Client: The target is the 3-isopropylmalate/(R)-2-methylmalate dehydratase small subunit.

Target sequence: MKIRGRVWVLKDKDGKLISDIDTDMIFHNRYLAITDINEMGQYALDNLEGWEDFSRKAKKGDIIIAGENFGSGSSRQQAVDCFKALGIALIVAKSFGAIYKRNAINSALPIIEAKNIEEIDVVDGDEIEVDTETGLITNLKNGKKTYAKPFSSVQRDILEAGGLFEFAKKLEV

Starting minibinder sequence: GFRERLVREARAFRERNRDKFELYKRIKRKAERNPGDSKITKVDDILKEALVDMLRNLFERLFPDLENPGEVARAFVEAFLRQ

Computed backbone of the complex, before any changes:
Amino acid sequence: MKIRGRVWVLKDKDGKLISDIDTDMIFHNRYLAITDINEMGQYALDNLEGWEDFSRKAKKGDIIIAGENFGSGSSRQQAVDCFKALGIALIVAKSFGAIYKRNAINSALPIIEAKNIEEIDVVDGDEIEVDTETGLITNLKNGKKTYAKPFSSVQRDILEAGGLFEFAKKLEV
Amino acid sequence: GFRERLVREARAFRERNRDKFELYKRIKRKAERNPGDSKITKVDDILKEALVDMLRNLFERLFPDLENPGEVARAFVEAFLRQ
């Protein structure tokens, strides 16, 4: 399937793609009492310096681009759920923390690894198209292309089912 | 005490998620009967880890001072699945 959307490129004050965005930066521990997913989106990236207003600017269908090790740290499910609540269509990162990657995939939040994402010269407000079957990423503003690691068949199946437990129920039949 | 509360919360987690624990047991049995089915054998492994991750998340939230919450969560999940 193809995912197309407006991008938010998480850069620091020096213009570098931010790496090591941990789950506390994504969804701060002071909000952990919130269990209703419909209330989580307003706090997404609230603790990431320079990006504290992200949740007020983001729109359904937007794509996030980040550096290495996105979602490092604890197993904070709210750090996945907050992006689902905002309707984020895809997170593209150079790599993901292992626990975050599992939580995102299992919760049907689309994520993809693109080690060379800088090659397409993407900036905030550009639109990209990601072919999740081939891994092809195209910057629709400038025509530049790079490749992500495509979705595995299991990740695709979980996404189509709406989550891991939804997919497992289909398999037991 | 702390340990008594920890055990009580783990058991409450099991009861709130009994349908997921029972689903995993059925999937595991199906995977054992169908070792060549790559989808169900992959999901078998993923489901166990998801239950561990869910309990770990609860422990990190309720017991911020707990050392090694992932290892503790895994021990509880594995014990629950042996029953």

Consultant: All the structures and outcomes we discuss are computed predictions, with no measurements behind them.

Client: Does changing the binder's Lys39 to Ala help or hurt?

Consultant: It hurts predicted binding. Lys39, on the binder's second helix, forms a salt bridge with the target's Asp157. Alanine is short and uncharged, and only grazes the target's Leu171, so the lost charge pair is the likely cost. The starting design remains the template, meaning the best design so far, on which each mutant is built.

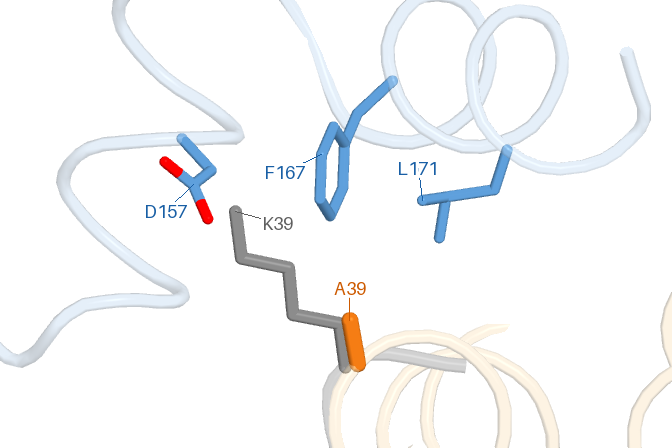
Lys39 to Ala, with the old side chain in gray, the new one in orange, and target residues Asp157, Phe167 and Leu171 in blue. Dashes in these pictures mark polar contacts in a single prediction; the description keeps to bonds found in a majority of the models.

Client: Does Lys42 to Arg impair binding?

Consultant: No, predicted binding is left intact. On the second helix, Lys42 rests against the target's Val154. Arginine keeps that contact and adds a hydrogen bond to the target's Ser153, while binder Lys30 settles against target Glu172. The additions bring no clear benefit, so the template keeps lysine.

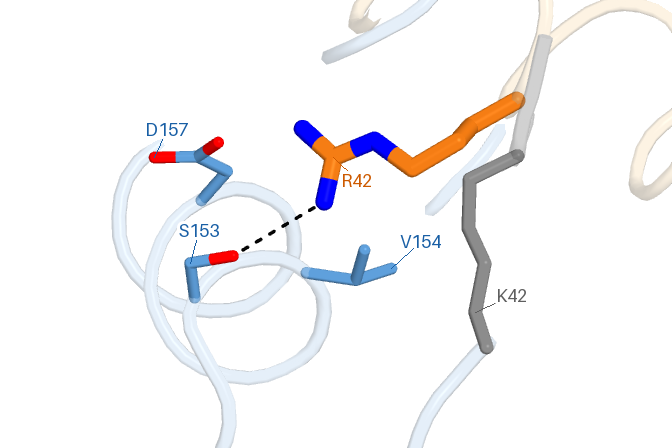
Lys42 to Arg, beside target residues Ser153, Val154 and Asp157.

Client: Does Lys20 to Ile leave binding intact?

Consultant: No, it is predicted to impair binding severely. Both side chains at this first-helix position lie against the target's Phe165, and elsewhere binder Arg61 loses touch with target Leu32. Those contacts hardly explain so large a drop. Perhaps a branched isoleucine fits beside the ring less well than a long, flexible lysine. Lys20 stays.

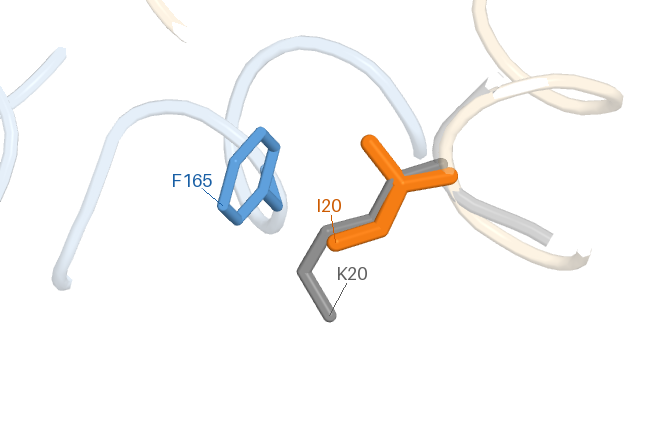
Lys20 to Ile, beside the target's Phe165.

Client: Does Asn57 to Asp help or hurt?

Consultant: It helps, by the prediction. Asn57, on the second helix, hydrogen-bonds with Ser75 in a target loop. Aspartate bonds instead to the backbone of the target's Gln77. A carboxylate is a good acceptor for a backbone NH, which may account for the gain. This mutant becomes the template.

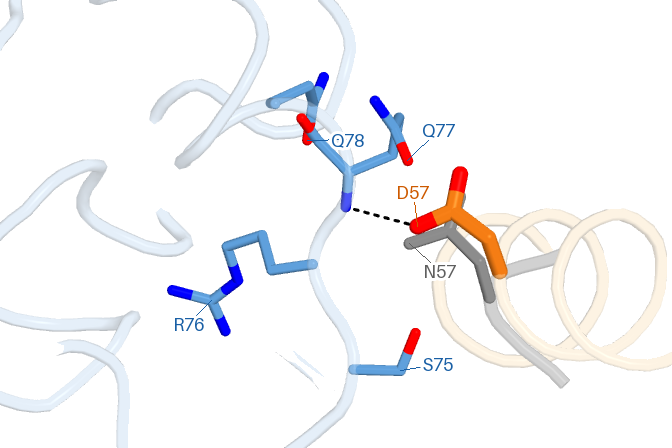
Asn57 to Asp, with target residues Ser75, Arg76, Gln77 and Gln78.

Client: Does Ile27 to Arg impair binding?

Consultant: Yes, predicted binding is badly impaired. Ile27, on the first helix, nestles against Ala168, Leu171 and Glu172 on a target helix. With arginine, the binder cannot be placed reliably, so there are no new contacts to describe. A long, charged side chain probably suits this largely nonpolar patch poorly. The template keeps Ile27.

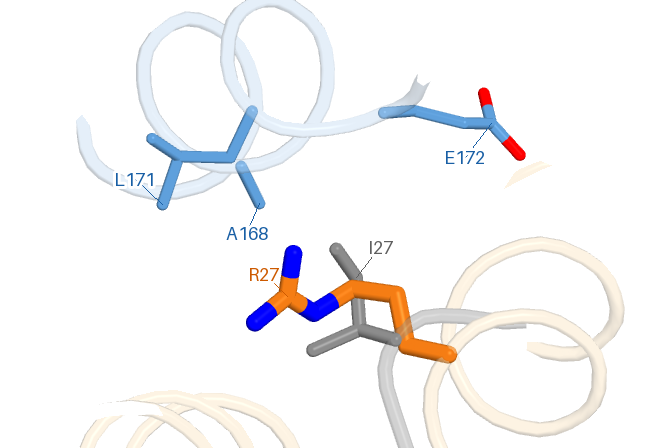
Ile27 to Arg, with target residues Ala168, Leu171 and Glu172.

Client: Does Glu49 to Gln leave binding intact?

Consultant: Yes, and it improves the modelled binding. Glu49, on the second helix, has no lasting contact with the target, whereas glutamine lies against the target's Arg102. Binder Arg56 also ceases to sit close to that same arginine. Either the new contact or the eased repulsion between positive charges could contribute. Gln49 joins Asp57 in the template.

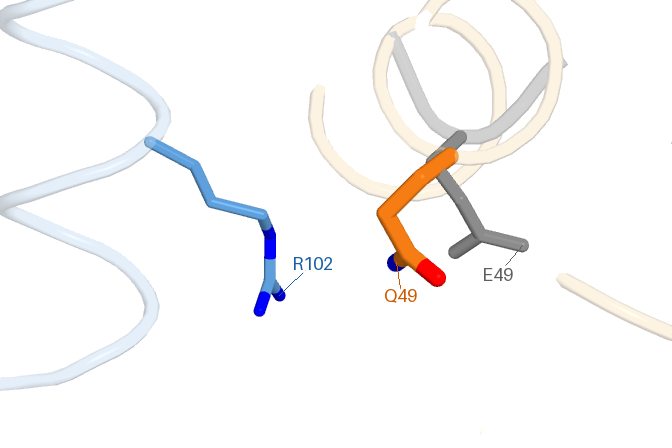
Glu49 to Gln, beside the target's Arg102.

Client: Do Lys20 to Tyr and Arg56 to Lys together help or hurt?

Consultant: They hurt predicted binding a great deal. Tyrosine still meets the target's Phe165. On the second helix, Arg56 rests on the target's Ser75 and Ile99, which the shorter lysine only brushes. Binder Glu60 also loses its contact with target Ser74 and its hydrogen bond to the Ser75 backbone. The earlier isoleucine result casts suspicion on position 20, but this mutant cannot separate the two substitutions. Neither is kept.

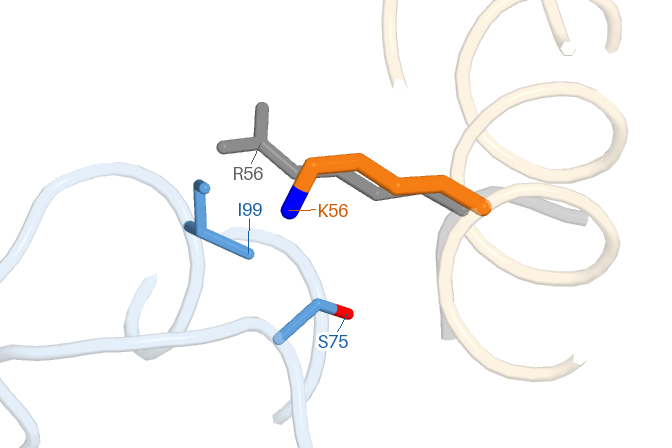
Arg56 to Lys, with target residues Ser75 and Ile99.

Client: Does Ile46 to Met, combined with Arg56 to Gln, impair binding?

Consultant: No, the pair is predicted to improve it. Ile46, on the second helix, touches the target's Leu164. The longer, flexible methionine also reaches Val154 and Ile158, covering more of that hydrophobic target surface. Gln56 keeps target Ser75, gives up Ile99 and carries no charge.

Elsewhere, binder Ala50 now meets target Phe165, and binder Asp57 trades its bond to target Gln77 for contact with Ser75. Fuller hydrophobic packing is a plausible reason for the gain, though neither substitution can be credited alone. Both enter the template.

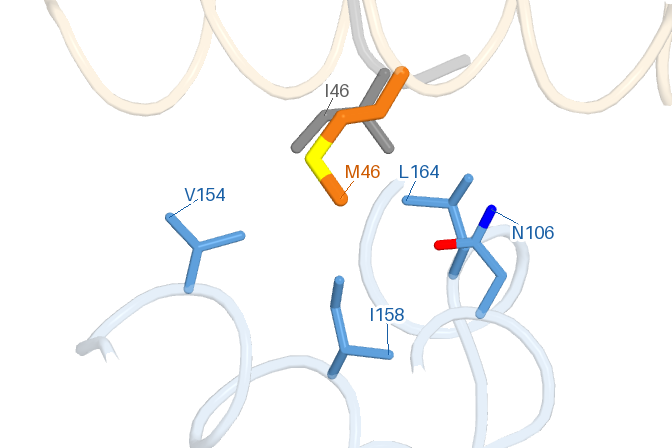
Ile46 to Met, with target residues Asn106, Val154, Ile158 and Leu164.

Client: Does Lys42 to Glu leave binding intact?

Consultant: Yes, predicted binding is essentially untouched. In this template Lys42 only skims the target's Val154, and glutamate sits more fully against it. Since even a reversal makes little difference, charge seems unimportant here. The template is unchanged.

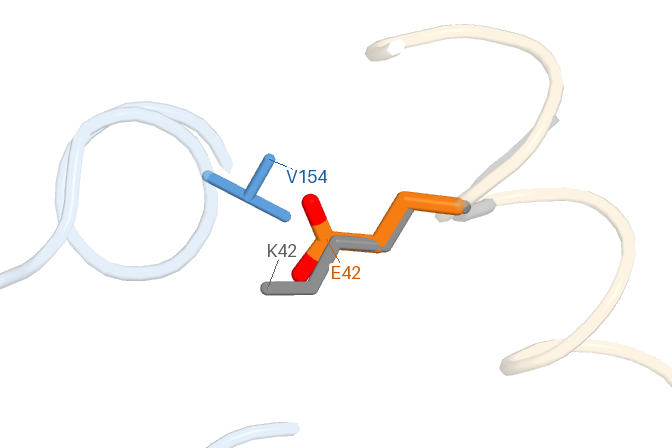
Lys42 to Glu, beside the target's Val154.

Client: Does Ser38 to Glu help or hurt?

Consultant: Neither, in the prediction. This second-helix position makes no stable target contact with either side chain, so the added charge presumably has nothing to pair with. Ser38 stays.

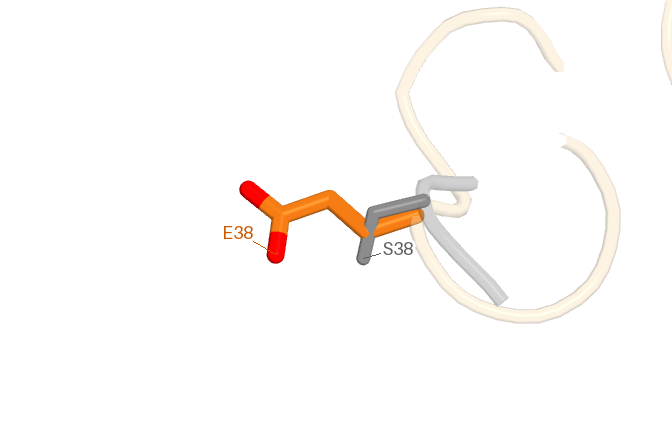
Ser38 to Glu, with no target residue near enough to be drawn.

Client: Do Lys42 to Gln and Gln49 to Glu together impair binding?

Consultant: No, computed binding holds about level. Gln42 sits more closely on the target's Val154 than lysine does, while Glu49 lets go of the target's Arg102. Binder Asp57 regains its bond to the target's Gln77 backbone and loses its packing against Ser75.

This undoes an earlier helpful substitution at no evident cost. The other changes may compensate, or Gln49 may matter less once the binder's Arg56 is gone. The template keeps Lys42 and Gln49.

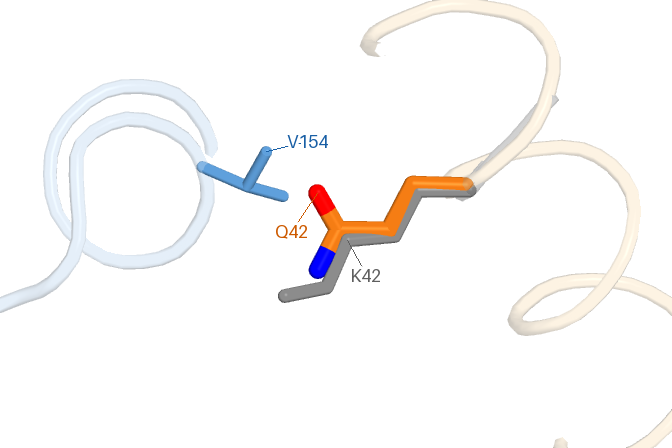
Lys42 to Gln, beside the target's Val154.

Client: Does Ile27 to Tyr leave binding intact?

Consultant: No, it impairs predicted binding. Where isoleucine contacts the target's Ala168, Leu171 and Glu172, tyrosine retains only Leu171. Binder Lys30 loses its hydrogen bond to the target's Val173 backbone, and binder Lys39 and Val43 come away from target Phe167 and Ala168, respectively. The ring is probably too bulky for the helices to sit closely together. Ile27 stays.

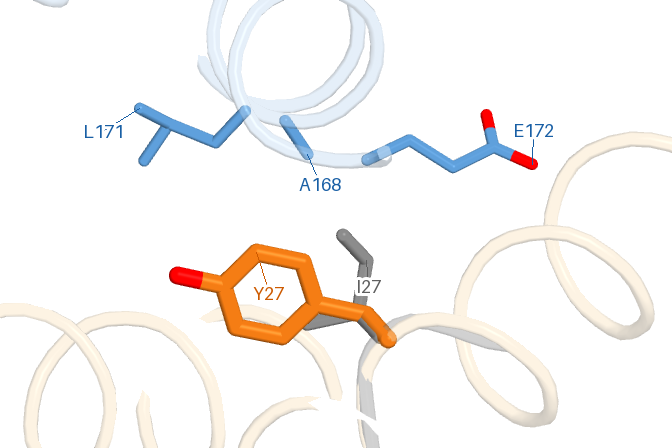
Ile27 to Tyr, with target residues Ala168, Leu171 and Glu172.

Client: Does Val52 to Ile help or hurt?

Consultant: It is expected to do neither. Although position 52 is on the second helix, neither residue engages the target consistently, so the extra carbon apparently adds nothing to the interface. The template keeps valine.

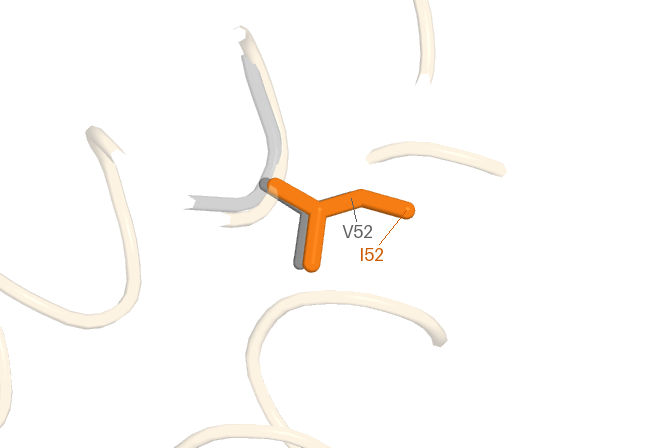
Val52 to Ile, with no target residue close enough to show.

Client: Does Lys42 to Glu, paired with Arg61 to Gln, impair binding?

Consultant: No, modelled binding is about the same. Glu42 again settles on the target's Val154. Arg61, on the second helix, lies against the target's Leu32, whereas glutamine only grazes Leu32 and Gln78.

Hydrogen bonds shift as well. Binder Lys39, Asp53 and Asp57 gain them to target Ser153, Ser75 and Gln77, respectively, while binder Asp57 and Glu60 lose bonds to Ser75. The gains and losses may cancel. Neither substitution is carried forward.

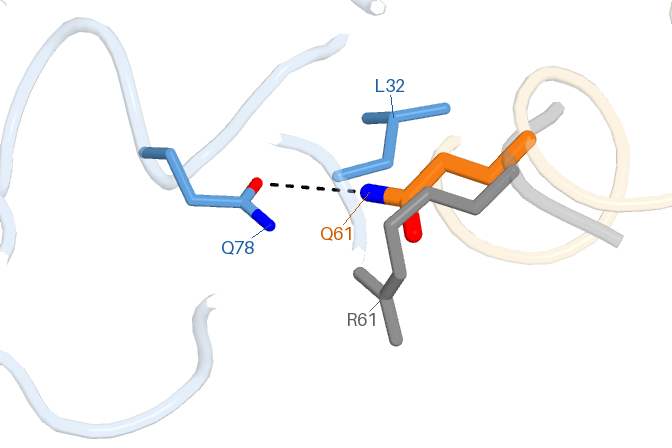
Arg61 to Gln, with target residues Leu32 and Gln78.

Client: Does Leu58 to Val leave binding intact?

Consultant: Yes, the prediction hardly moves. Neither side chain at this second-helix position holds a contact with the target. Binder Asp57 recovers its bond to the target's Gln77 backbone, which suggests that this bond comes and goes without deciding the outcome. Leu58 stays.

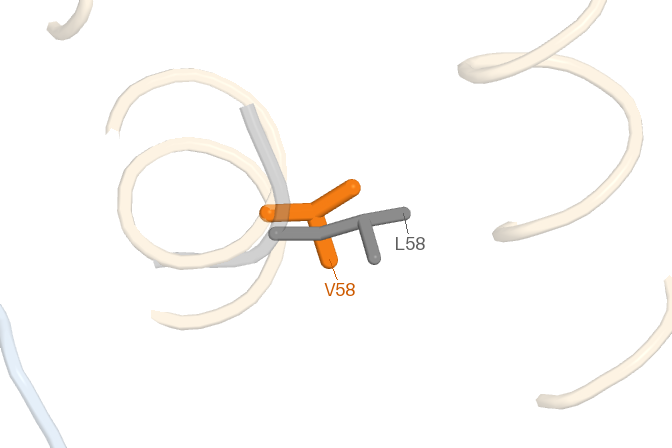
Leu58 to Val, with no target residue within drawing range.

Client: Does Lys28 to Ala help or hurt?

Consultant: Neither, as computed. Unlike its first-helix neighbour Ile27, Lys28 has no steady partner on the target, and nor does alanine. That is probably why trimming it is tolerated. The template stays as it is.

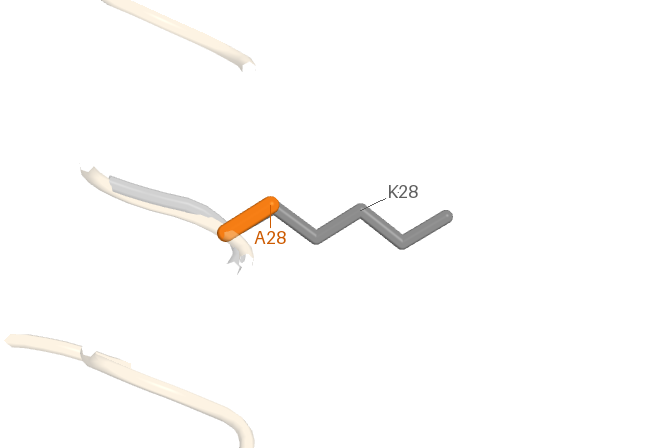
Lys28 to Ala, with no target residue near enough to appear.

Client: Which design comes out best overall?

Consultant: The template carrying Ile46 to Met, Glu49 to Gln, Arg56 to Gln and Asn57 to Asp. Its predicted binding is far better than the starting design's, and its interface is modelled with confidence.

Final sequence: GFRERLVREARAFRERNRDKFELYKRIKRKAERNPGDSKITKVDDMLKQALVDMLQDLFERLFPDLENPGEVARAFVEAFLRQ

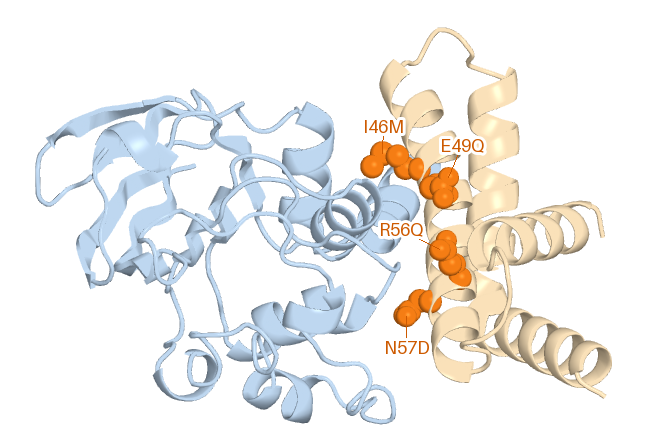
The whole final complex, with the target in pale blue, the binder in pale orange, and side chains that differ from the start as orange spheres.

Client: What does this target want from a binder?

Consultant: The predictions favor close nonpolar packing on the target's Leu164, Phe165, Phe167, Ala168 and Leu171. The binder supplies it through Ile27, Val43, Met46, Leu47, Ala50 and Met54, though of these only positions 27 and 46 are varied. Position 27 does best with a compact hydrophobic side chain. At 46, a flexible methionine reaching the target's Val154 and Ile158 is favored, at least alongside binder Gln56.

Around that core, the predictions favor polar partners. Binder Lys39 pairs with target Asp157, and Lys20 lies on target Phe165. Binder Arg26 and Asp53, neither of them varied, form salt bridges with target Glu172 and Arg102. The target's Ser75 loop is met by the binder's acidic Asp57 and Glu60 and neutral Gln56. Binder Gln49 sits against target Arg102, with a benefit that seems to depend on context.

The substitutions at binder positions 28, 38, 42, 52 and 58 make little predicted difference, as does Arg61 to Gln in its pair. What the predictions argue against is a charged or bulky residue at 27, trimming away the lysine at 39, and replacing Lys20 with a branched hydrophobic residue or, less certainly, an aromatic one.